A surface that mixes charged and nonpolar side chains poses a chemical problem: a binder must cover the nonpolar groups without cutting the charges off from water or a partner. The site considered here, on a CBS domain-containing protein from Haloferax, is such a surface and is largely helical. The binder is a 75-residue minibinder. All structures are computed models of the complex, and all outcomes are predictions drawn from them, not measurements.

Target sequence: MHVAEIMTEEVATADAKDSLADCARTMLSEGAGSVVVVDGDRPIGIVTESDILRAGIEADEPLSALPVRANMSSPIKWVRPGLSTRVAAEKMREERVKKLVVVEDMEMVGIVTVTDIVFRLSDVAQDIGDVVGLREKWDSDRRFR

Starting binder sequence: SYMLDKLQRLAKDLDENGKYMSDDEILSKILSFIVDNIDFPGVDDEDGKPKNVEEIADSDGEIKSTLFDLLKKYL

Here is the predicted structure of the unmutated complex.
């Protein structure tokens, strides 16, 4: 099973000049647990819901005053779409991240998460609805980057 | 199954010791289970078709449900 088979191809993004408030709005409008920060076409970092919560607590300032570039995880942790899910999971462990940007030919083509890997371990028919609901809640409630 | 037994031992370890672990350590333990078991034939159905539905539900359903419970509880 390869990364390309499980990745999410529609990736929420934010500009490097944006605020954490802009990231939060994008997360809410797109139903995403993270956004990839871009500078032009280049992915340079990632912001998660946990990053926003942490920054808001630590700074004690409005999210609109908190720049994305100062609060994102960088450099990008990434994999190629042709690698196995095991190799992707191993990289997540090594880099201590729950998500990896998927890059092919210098282009961002998707994002893959630990939840994506678990979802594909098996798809038992009686639990499909529960799995989808759990995945959405897991992405929104997790403290991990 | 052997894989379910390993997962239940991980769940017990996290239940007993998780309060003394960092989030990174907990993530590492869960990812180590996934890494060790994704390439096993019983977890990753390589033919892409469900086997016996009753057998699959009894094995893969419990493993998947337990992994999601761990992710929800600890991460």
């Amino acid at each position: 099973m390869h990364v390309a088979e499980i990745m999410t191809e529609e990736v929420a993004t934010a500009d490097a000049k944006d605020s954490l408030a802009d990231c939060a709005r994008t997360m809410l409008s797109e139903g995403a647990g993270s956004v990839v920060v871009v500078d032009g076409d280049r992915p340079i970092g990632i912001v998660t819901e946990s990053d926003i919560l942490r920054a808001g607590i630590e700074a004690d300032e409005p999210l609109s005053a908190l720049p994305v570039r100062a609060n994102m995880s960088s450099p990008i942790k990434w994999v190629r779409p042709g690698l196995s899910t095991r190799v992707a999971a191993e990289k997540m462990r090594e880099e201590r991240v729950k998500k990896l940007v998927v890059v092919e030919d210098m282009e961002m083509v998707g994002i893959v998460t630990v939840t994506d890997i678990v979802f594909r371990l098996s798809d038992v028919a009686q639990d499909i609805g529960d799995v989808v609901g759990l995945r959405e809640k897991w992405d929104s409630d997790r403290r991990f980057r | 199954s052997y894989m379910l037994d390993k997962l239940q031992r991980l769940a017990k370890d996290l239940d007993e010791n998780g309060k003394y672990m960092s989030d990174d350590e907990i993530l590492s333990k869960i990812l180590s289970f996934i890494v060790d078991n994704i390439d096993f034939p019983g977890v990753d159905d390589e033919d892409g078709k469900p086997k016996n539905v009753e057998e699959i539900a009894d094995s893969d359903g419990e493993i998947k449900s337990t992994l999601f419970d761990l992710l929800k509880k600890y991460l």

Each mutant is made from and compared with the current lead, initially the starting design. Replacements are always in the binder, and target residues are identified as such.

## Mutant 1: positions 34 and 72

The replacements are I to R at position 34, in helix 2, and K to E at position 72, in helix 3. The starting design cannot be placed reliably on the target, so neither original residue has assignable contacts. The pair is expected to hurt binding. The mutant's placement is also uncertain, leaving no structural explanation, and the starting design remains the lead.

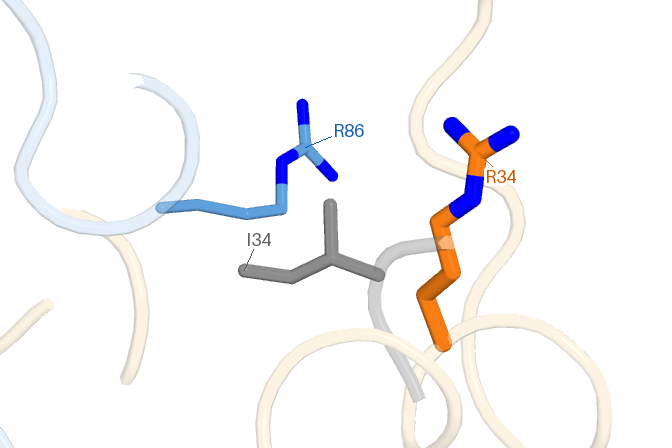
I to R at position 34 near target R86, with the old binder overlaid on the new pose, the old side chain gray, the new one orange and the target residue blue. The close-ups each come from a single predicted structure, whose polar contacts are dashed; the description keeps to bonds found in a majority of the models.

## Mutant 2: positions 31, 61 and 72

This mutant combines L to Q at position 31, in helix 2, with G to K at position 61 and K to E at position 72, in helix 3. The original contacts are again unknown. The combination is predicted to weaken binding and is dropped. No dependable complex emerges, and no single replacement can be blamed.

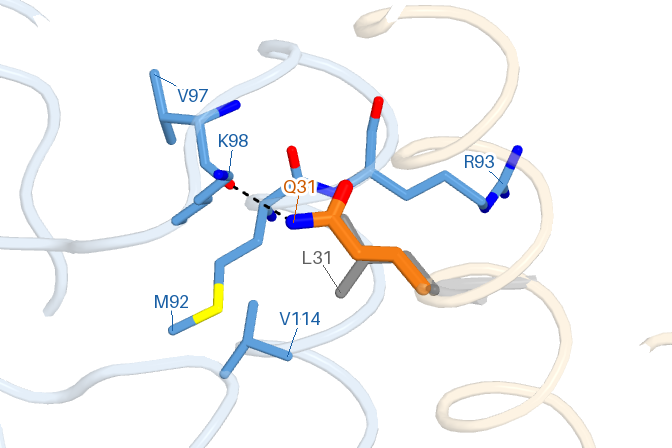
L to Q at position 31, overlaid near target M92, R93 and V114.

## Mutant 3: positions 23 and 35

Helix 2 receives D to K at position 23 and V to I at position 35, where contacts are so far undefined. Together they are predicted to strengthen binding greatly, and this mutant becomes the current lead.

The binder now adopts a well-defined pose. I35 rests against target A89, E90 and R93, and its backbone hydrogen-bonds to target R86, while K23 has no persistent partner. Isoleucine's extra carbon may fill the space better, and it suits a helix better than valine does, although neither replacement is tested alone.

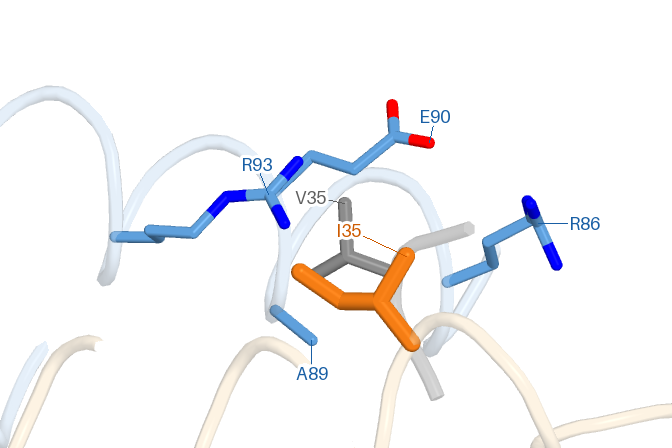
V to I at position 35, with target R86, A89, E90 and R93.

## Mutant 4: position 31

L to A at position 31 shortens a helix 2 side chain that lies against target M92, R93 and V114. The replacement is predicted to be severely damaging and is rejected. The binder no longer has a reliable placement, probably because a methyl group cannot reach the nonpolar surface that leucine covers.

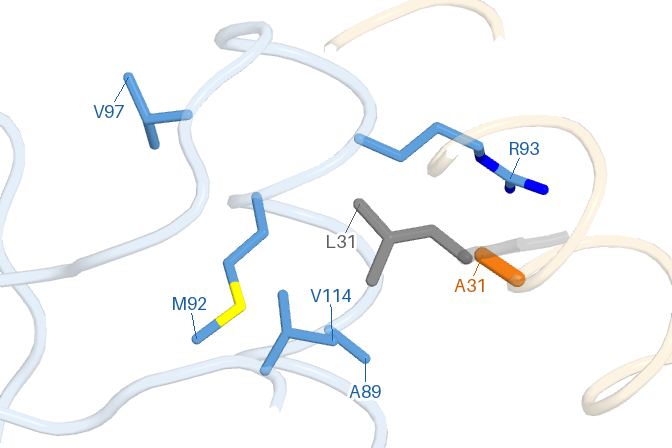
L to A at position 31, overlaid near target M92, R93 and V114.

## Mutant 5: position 35

I to D at position 35 changes the residue nestled among target A89, E90 and R93, with its backbone bonded to target R86. This is expected to hurt greatly, so I35 stays. The defined pose is lost. Despite the nearby arginines, aspartate is probably too short and polar to reproduce the packing, and it is a poor helix former.

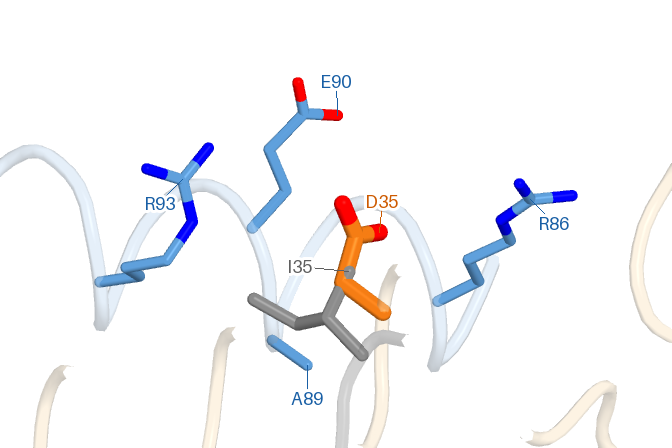
I to D at position 35, with target R86, A89, E90 and R93.

## Mutant 6: positions 37, 60 and 64

The replacements are N to L at position 37, in helix 2, and D to R at position 60 and K to F at position 64, in helix 3. N37 has no stable contact. D60 and K64 both hydrogen-bond to target S122, and K64 also bonds to the backbone of target F119. The set is predicted to be highly advantageous, and all three are carried forward.

In a shifted pose, F64 covers target V118, L121, S122 and A125. R60 lies along target A125 and Q126, hydrogen-bonding to the latter, and L37 grazes target L121. Binder L71 trades target V114 for V118, and binder F68 leaves target T115. Burial of nonpolar surface under the phenyl ring plausibly outweighs the lost hydrogen bonds, but the three contributions cannot be separated.

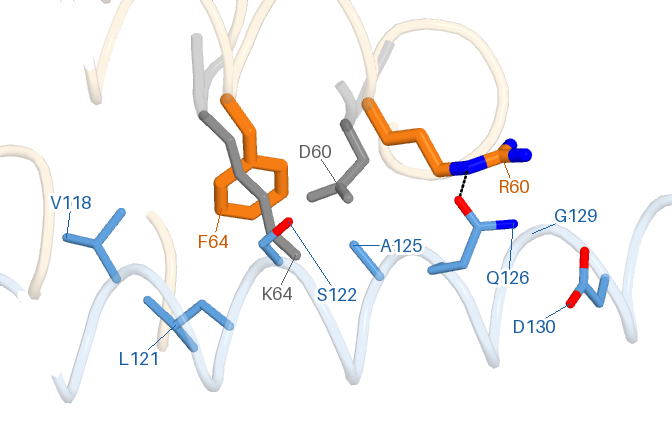
K to F at position 64 and D to R at position 60, with target V118, L121, S122, A125 and Q126.

## Mutant 7: positions 28, 38 and 60

S to Q at position 28 and I to V at position 38, both in helix 2, accompany R to K at position 60. In the lead, S28 brushes target R93, I38 contacts target R86 and L121, and R60 engages target A125 and Q126. Binding is predicted to weaken sharply, and none is kept.

Q28 gains packing and a hydrogen bond to the backbone of target R93, V38 keeps the same partners, and K60 only skims target A125. The lost bond to target Q126 or the smaller side chain at position 38 may be responsible, conservative as those replacements look.

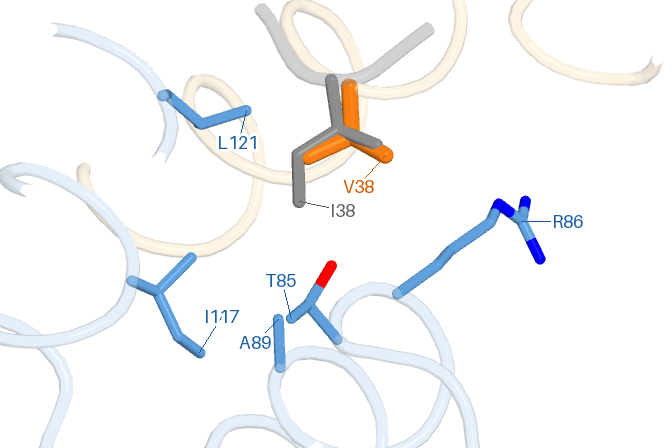
I to V at position 38, with target T85, R86 and L121.

## Mutant 8: positions 23 and 31

Here K to L at position 23 is paired with L to P at position 31. K23 scarcely reaches target S50, whereas L31 sits against target M92, R93 and V114. The pair is expected to hurt severely and is discarded. No reliable pose remains. Proline is the likelier cause, since it disrupts helices and removes a leucine already shown to be sensitive.

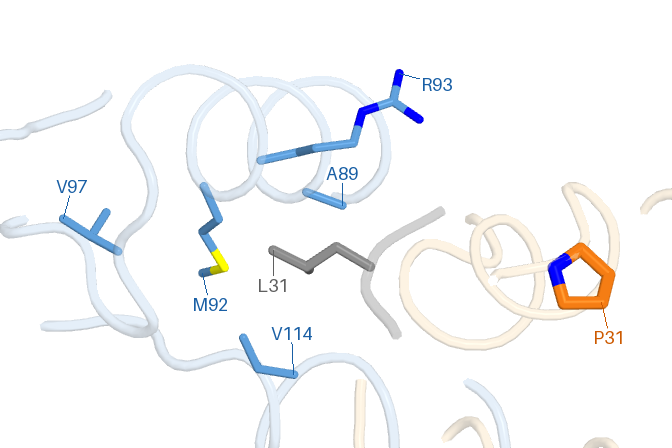
L to P at position 31, overlaid near target M92, R93 and V114.

## Mutant 9: position 71

L to I at position 71 moves the branch point of a helix 3 side chain touching target T115 and V118. The replacement is predicted to be tolerated without benefit, so the lead keeps leucine. I71 retains only target V118, suggesting that exact shape matters little here.

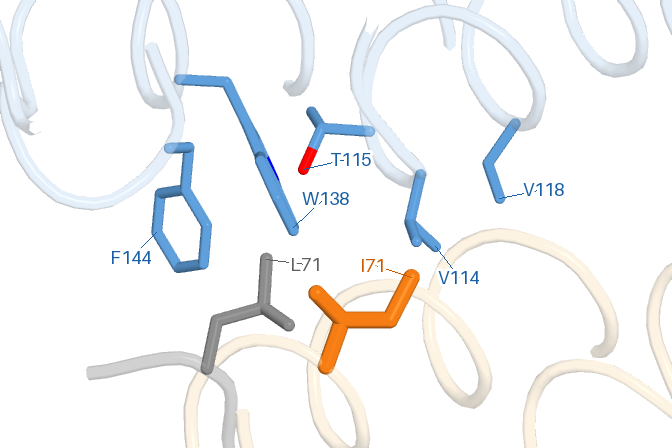
L to I at position 71, with target V114, T115 and V118.

## Mutant 10: position 39

D to I at position 39 replaces a helix 2 aspartate that leans on target R86 and forms a salt bridge with it. The change is predicted to be damaging, and D39 is retained. Isoleucine still touches the arginine but cannot pair with its charge, which implies that the salt bridge is the valuable part.

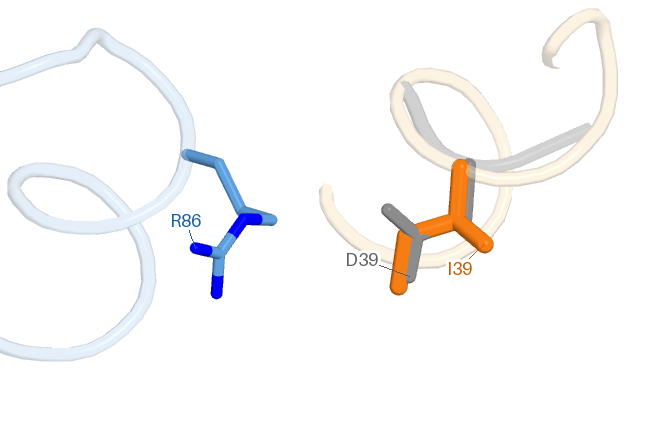
D to I at position 39, with target R86.

## Mutant 11: position 41

P to L at position 41 alters a helix 2 residue with no lasting target contact. It is expected to help, and the mutant becomes the current lead.

L41 itself only grazes target L121, but its neighbors gain packing: I35 with target R86, L37 with target L121, and I38 with target T85. The benefit may be indirect, with removal of proline letting the helix settle more closely.

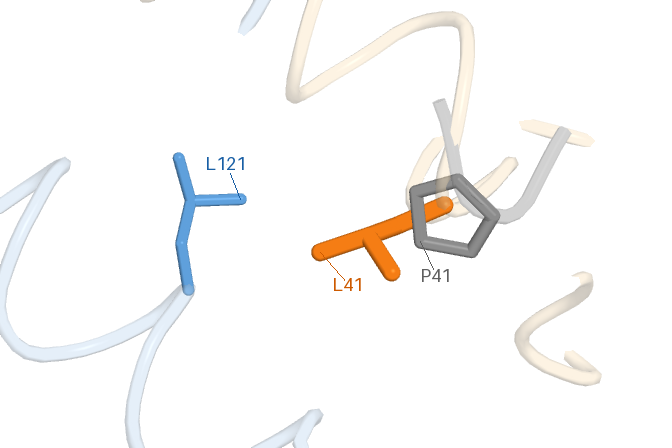
P to L at position 41, overlaid near target L121.

## Mutant 12: position 44

D to L at position 44 affects a loop residue that hydrogen-bonds to the backbones of target M1 and R86 and touches target S84 and T85. Predicted binding is essentially unchanged, and the lead stands. L44 makes no persistent contact, and binder V43 loses target M1 and L121, while binder F64 gains target V118. The loop's contacts may be dispensable or offset by that gain.

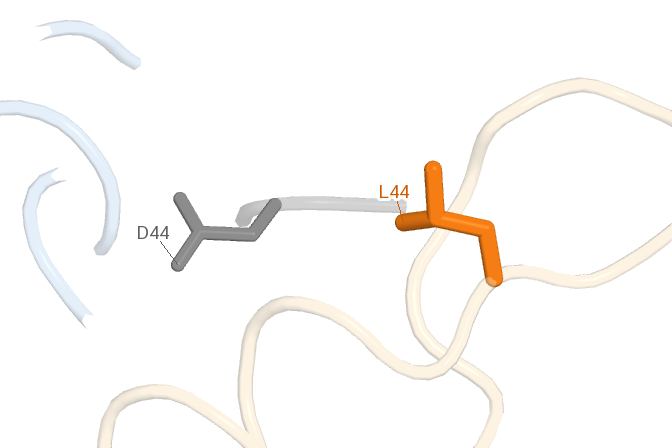
D to L at position 44, with the old binder overlaid on the new pose.

## Mutant 13: positions 35, 41 and 71

The replacements are I to E at position 35, L to I at position 41 and L to P at position 71. I35 contacts target R86, A89, E90 and R93, L41 brushes target L121, and L71 now meets target V114 and V118. The combination is predicted to weaken binding and is not adopted.

E35 keeps those partners and adds salt bridges to both arginines, perhaps because glutamate has the reach that aspartate lacks. I41 remains peripheral, P71 disengages, and binder S32 and R60 lose hydrogen bonds to the target. Proline in helix 3 or a partly buried charge at position 35 could each account for the decline.

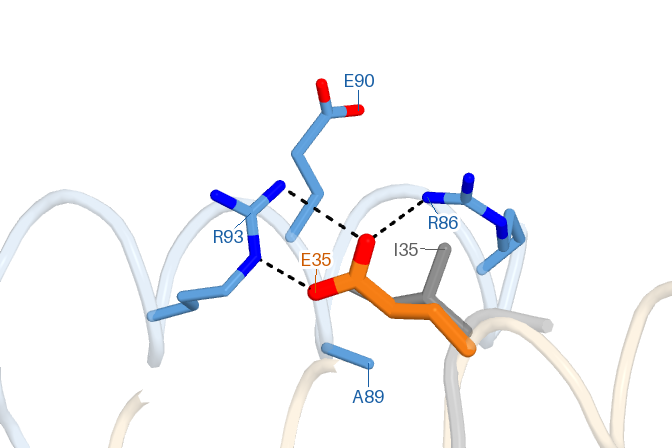
I to E at position 35, with target R86, A89, E90 and R93.

## Mutant 14: positions 68 and 71

Helix 3 receives F to L at position 68 and L to Q at position 71. F68 lies against target V118, F119 and W138, and L71 against target V114 and V118. The pair is predicted to be tolerated, leaving the lead as it is. L68 gives up target W138, while Q71 touches target V114 and hydrogen-bonds to target T115. This region apparently accepts a smaller or more polar partner.

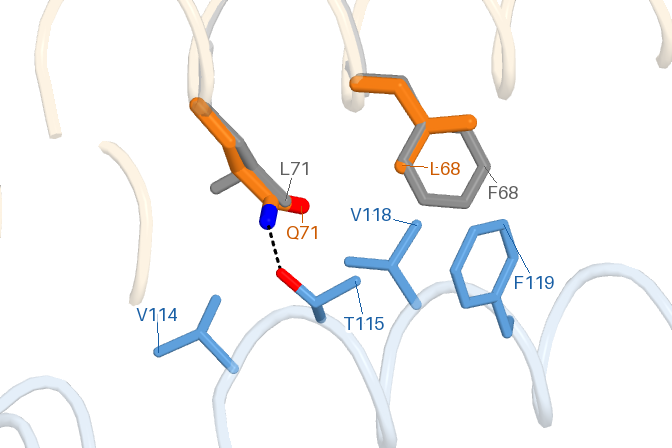
F to L at position 68 and L to Q at position 71, overlaid near target V114, T115, V118 and F119.

## Mutant 15: position 61

G to H at position 61 adds a side chain where helix 3 just reaches target D130. It is expected neither to help nor to hurt, and glycine stays. Histidine finds no steady partner, so the position probably lies outside the working interface.

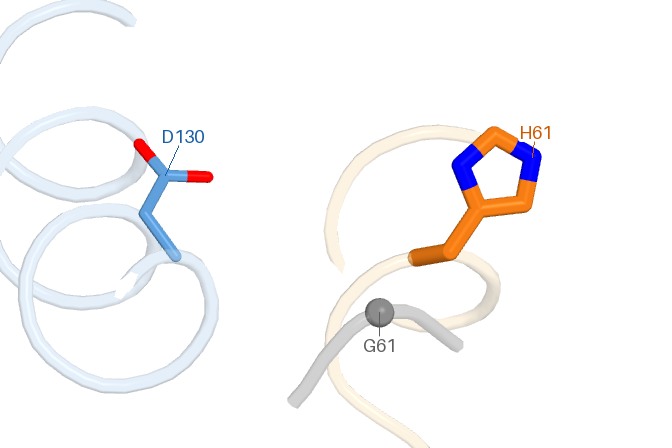
G to H at position 61, with target D130.

## Mutant 16: positions 67 and 72

This mutant carries L to V at position 67 and K to R at position 72, both in helix 3. L67 touches target V118, and K72 lies along target W138 and F144, near the like charge of target R143. Little change in binding is predicted, and neither is kept. V67 holds its contact, R72 disengages, and binder L71 loses target V118. Relief of charge repulsion may compensate for the lost packing.

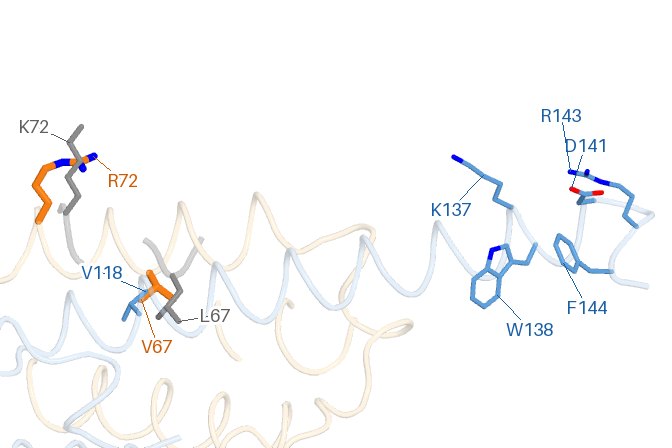
K to R at position 72 and L to V at position 67, with target V118, W138, R143 and F144.

## Mutant 17: position 49

K to N at position 49 removes a charge from a loop residue with no regular target partner. The replacement is predicted to be neutral and is not carried forward. Asparagine likewise stays clear of the target, consistent with a position facing solvent.

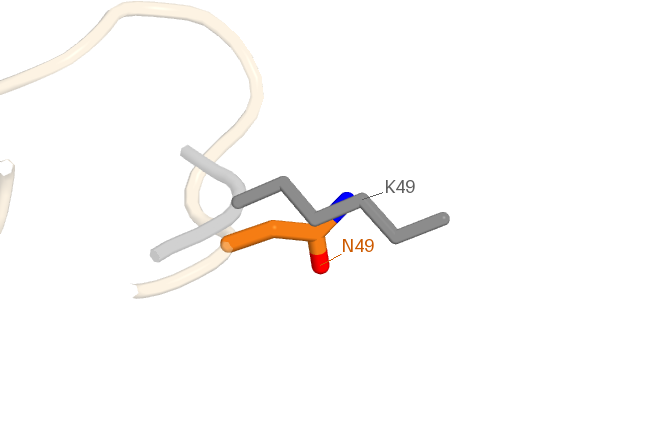
K to N at position 49, with no target residue near enough to draw.

## Mutant 18: positions 44 and 60

D to L at position 44 is combined with R to Y at position 60. D44 bonds to the backbones of target M1 and R86, while R60 bonds to the backbone of target A125 and pairs with target D127. Both together are predicted to be tolerated, and the lead is unchanged.

L44 disengages, Y60 rests on target A125 and Q126, and binder D24 loses its salt bridge to target R96. New packing of binder L41 on target L121, and of binder P50 and V53 on target I128, may balance the polar losses.

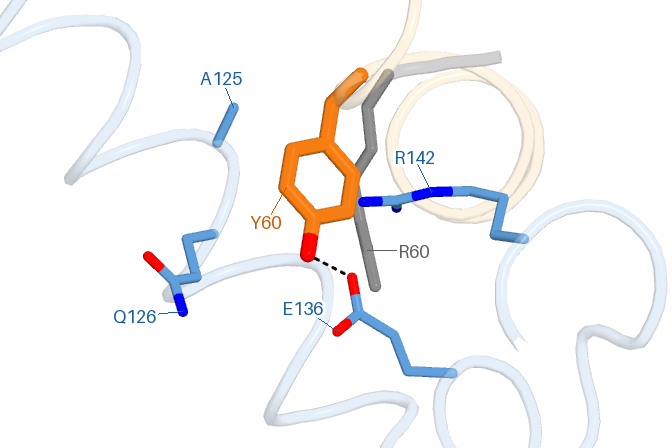
R to Y at position 60, overlaid near target A125 and Q126.

## Mutant 19: position 75

L to D at position 75 changes the C-terminal residue, which touches target K98 and hydrogen-bonds to it through the backbone. No appreciable effect on binding is expected, and leucine remains. D75 forms a salt bridge with the same lysine, apparently exchanging one interaction for another of similar worth.

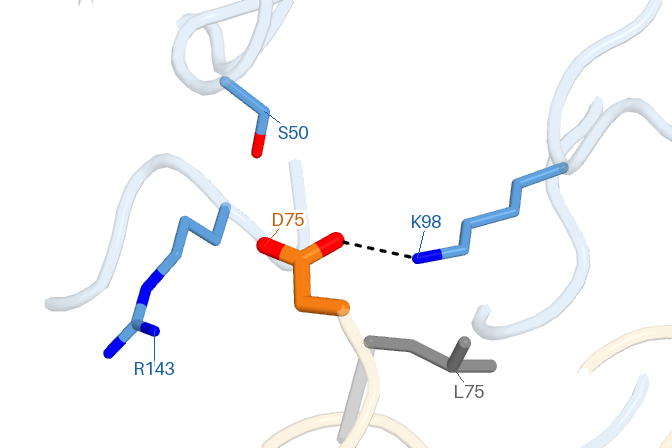
L to D at position 75, with target S50, K98 and R143.

## What the predictions favor

The best design overall is mutant 11, which is predicted to bind far better than the start. It carries K23 and I35 from mutant 3, L37, R60 and F64 from mutant 6, and its own L41.

Final binder sequence: SYMLDKLQRLAKDLDENGKYMSKDEILSKILSFIIDLIDFLGVDDEDGKPKNVEEIADSRGEIFSTLFDLLKKYL

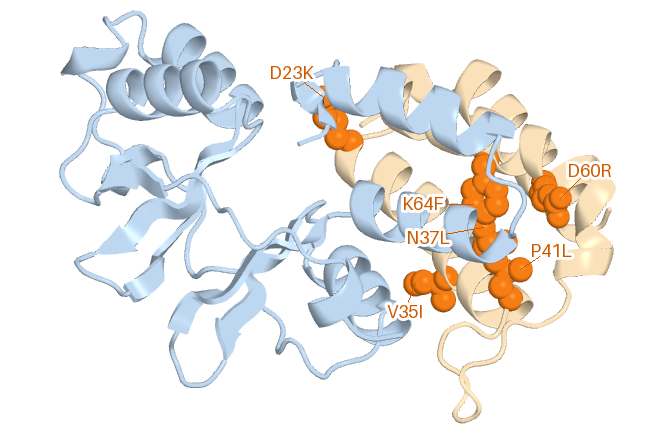
The whole final complex, with the target pale blue, the binder pale orange and side chains that differ from the start as orange spheres.

The predictions favor large aliphatic side chains along binder helix 2: L31 against target M92, R93 and V114, and I35 against target R86, A89, E90 and R93. Beside them, they favor an acid at position 39 to pair with target R86, and leucine over proline at position 41. Single replacements support each of these preferences. Combined replacements suggest, less firmly, isoleucine at position 38 and phenylalanine at position 64 to cover the surface around target L121, and a large residue such as arginine or tyrosine at position 60 near target A125.

Binder positions 44, 49, 61, 67, 68, 71, 72 and 75 each accept at least one alternative with little predicted effect, even where modeled contacts are lost. The changes to avoid are shrinking L31, placing aspartate at position 35, removing the charge at position 39 and, probably, putting proline in either contacting helix.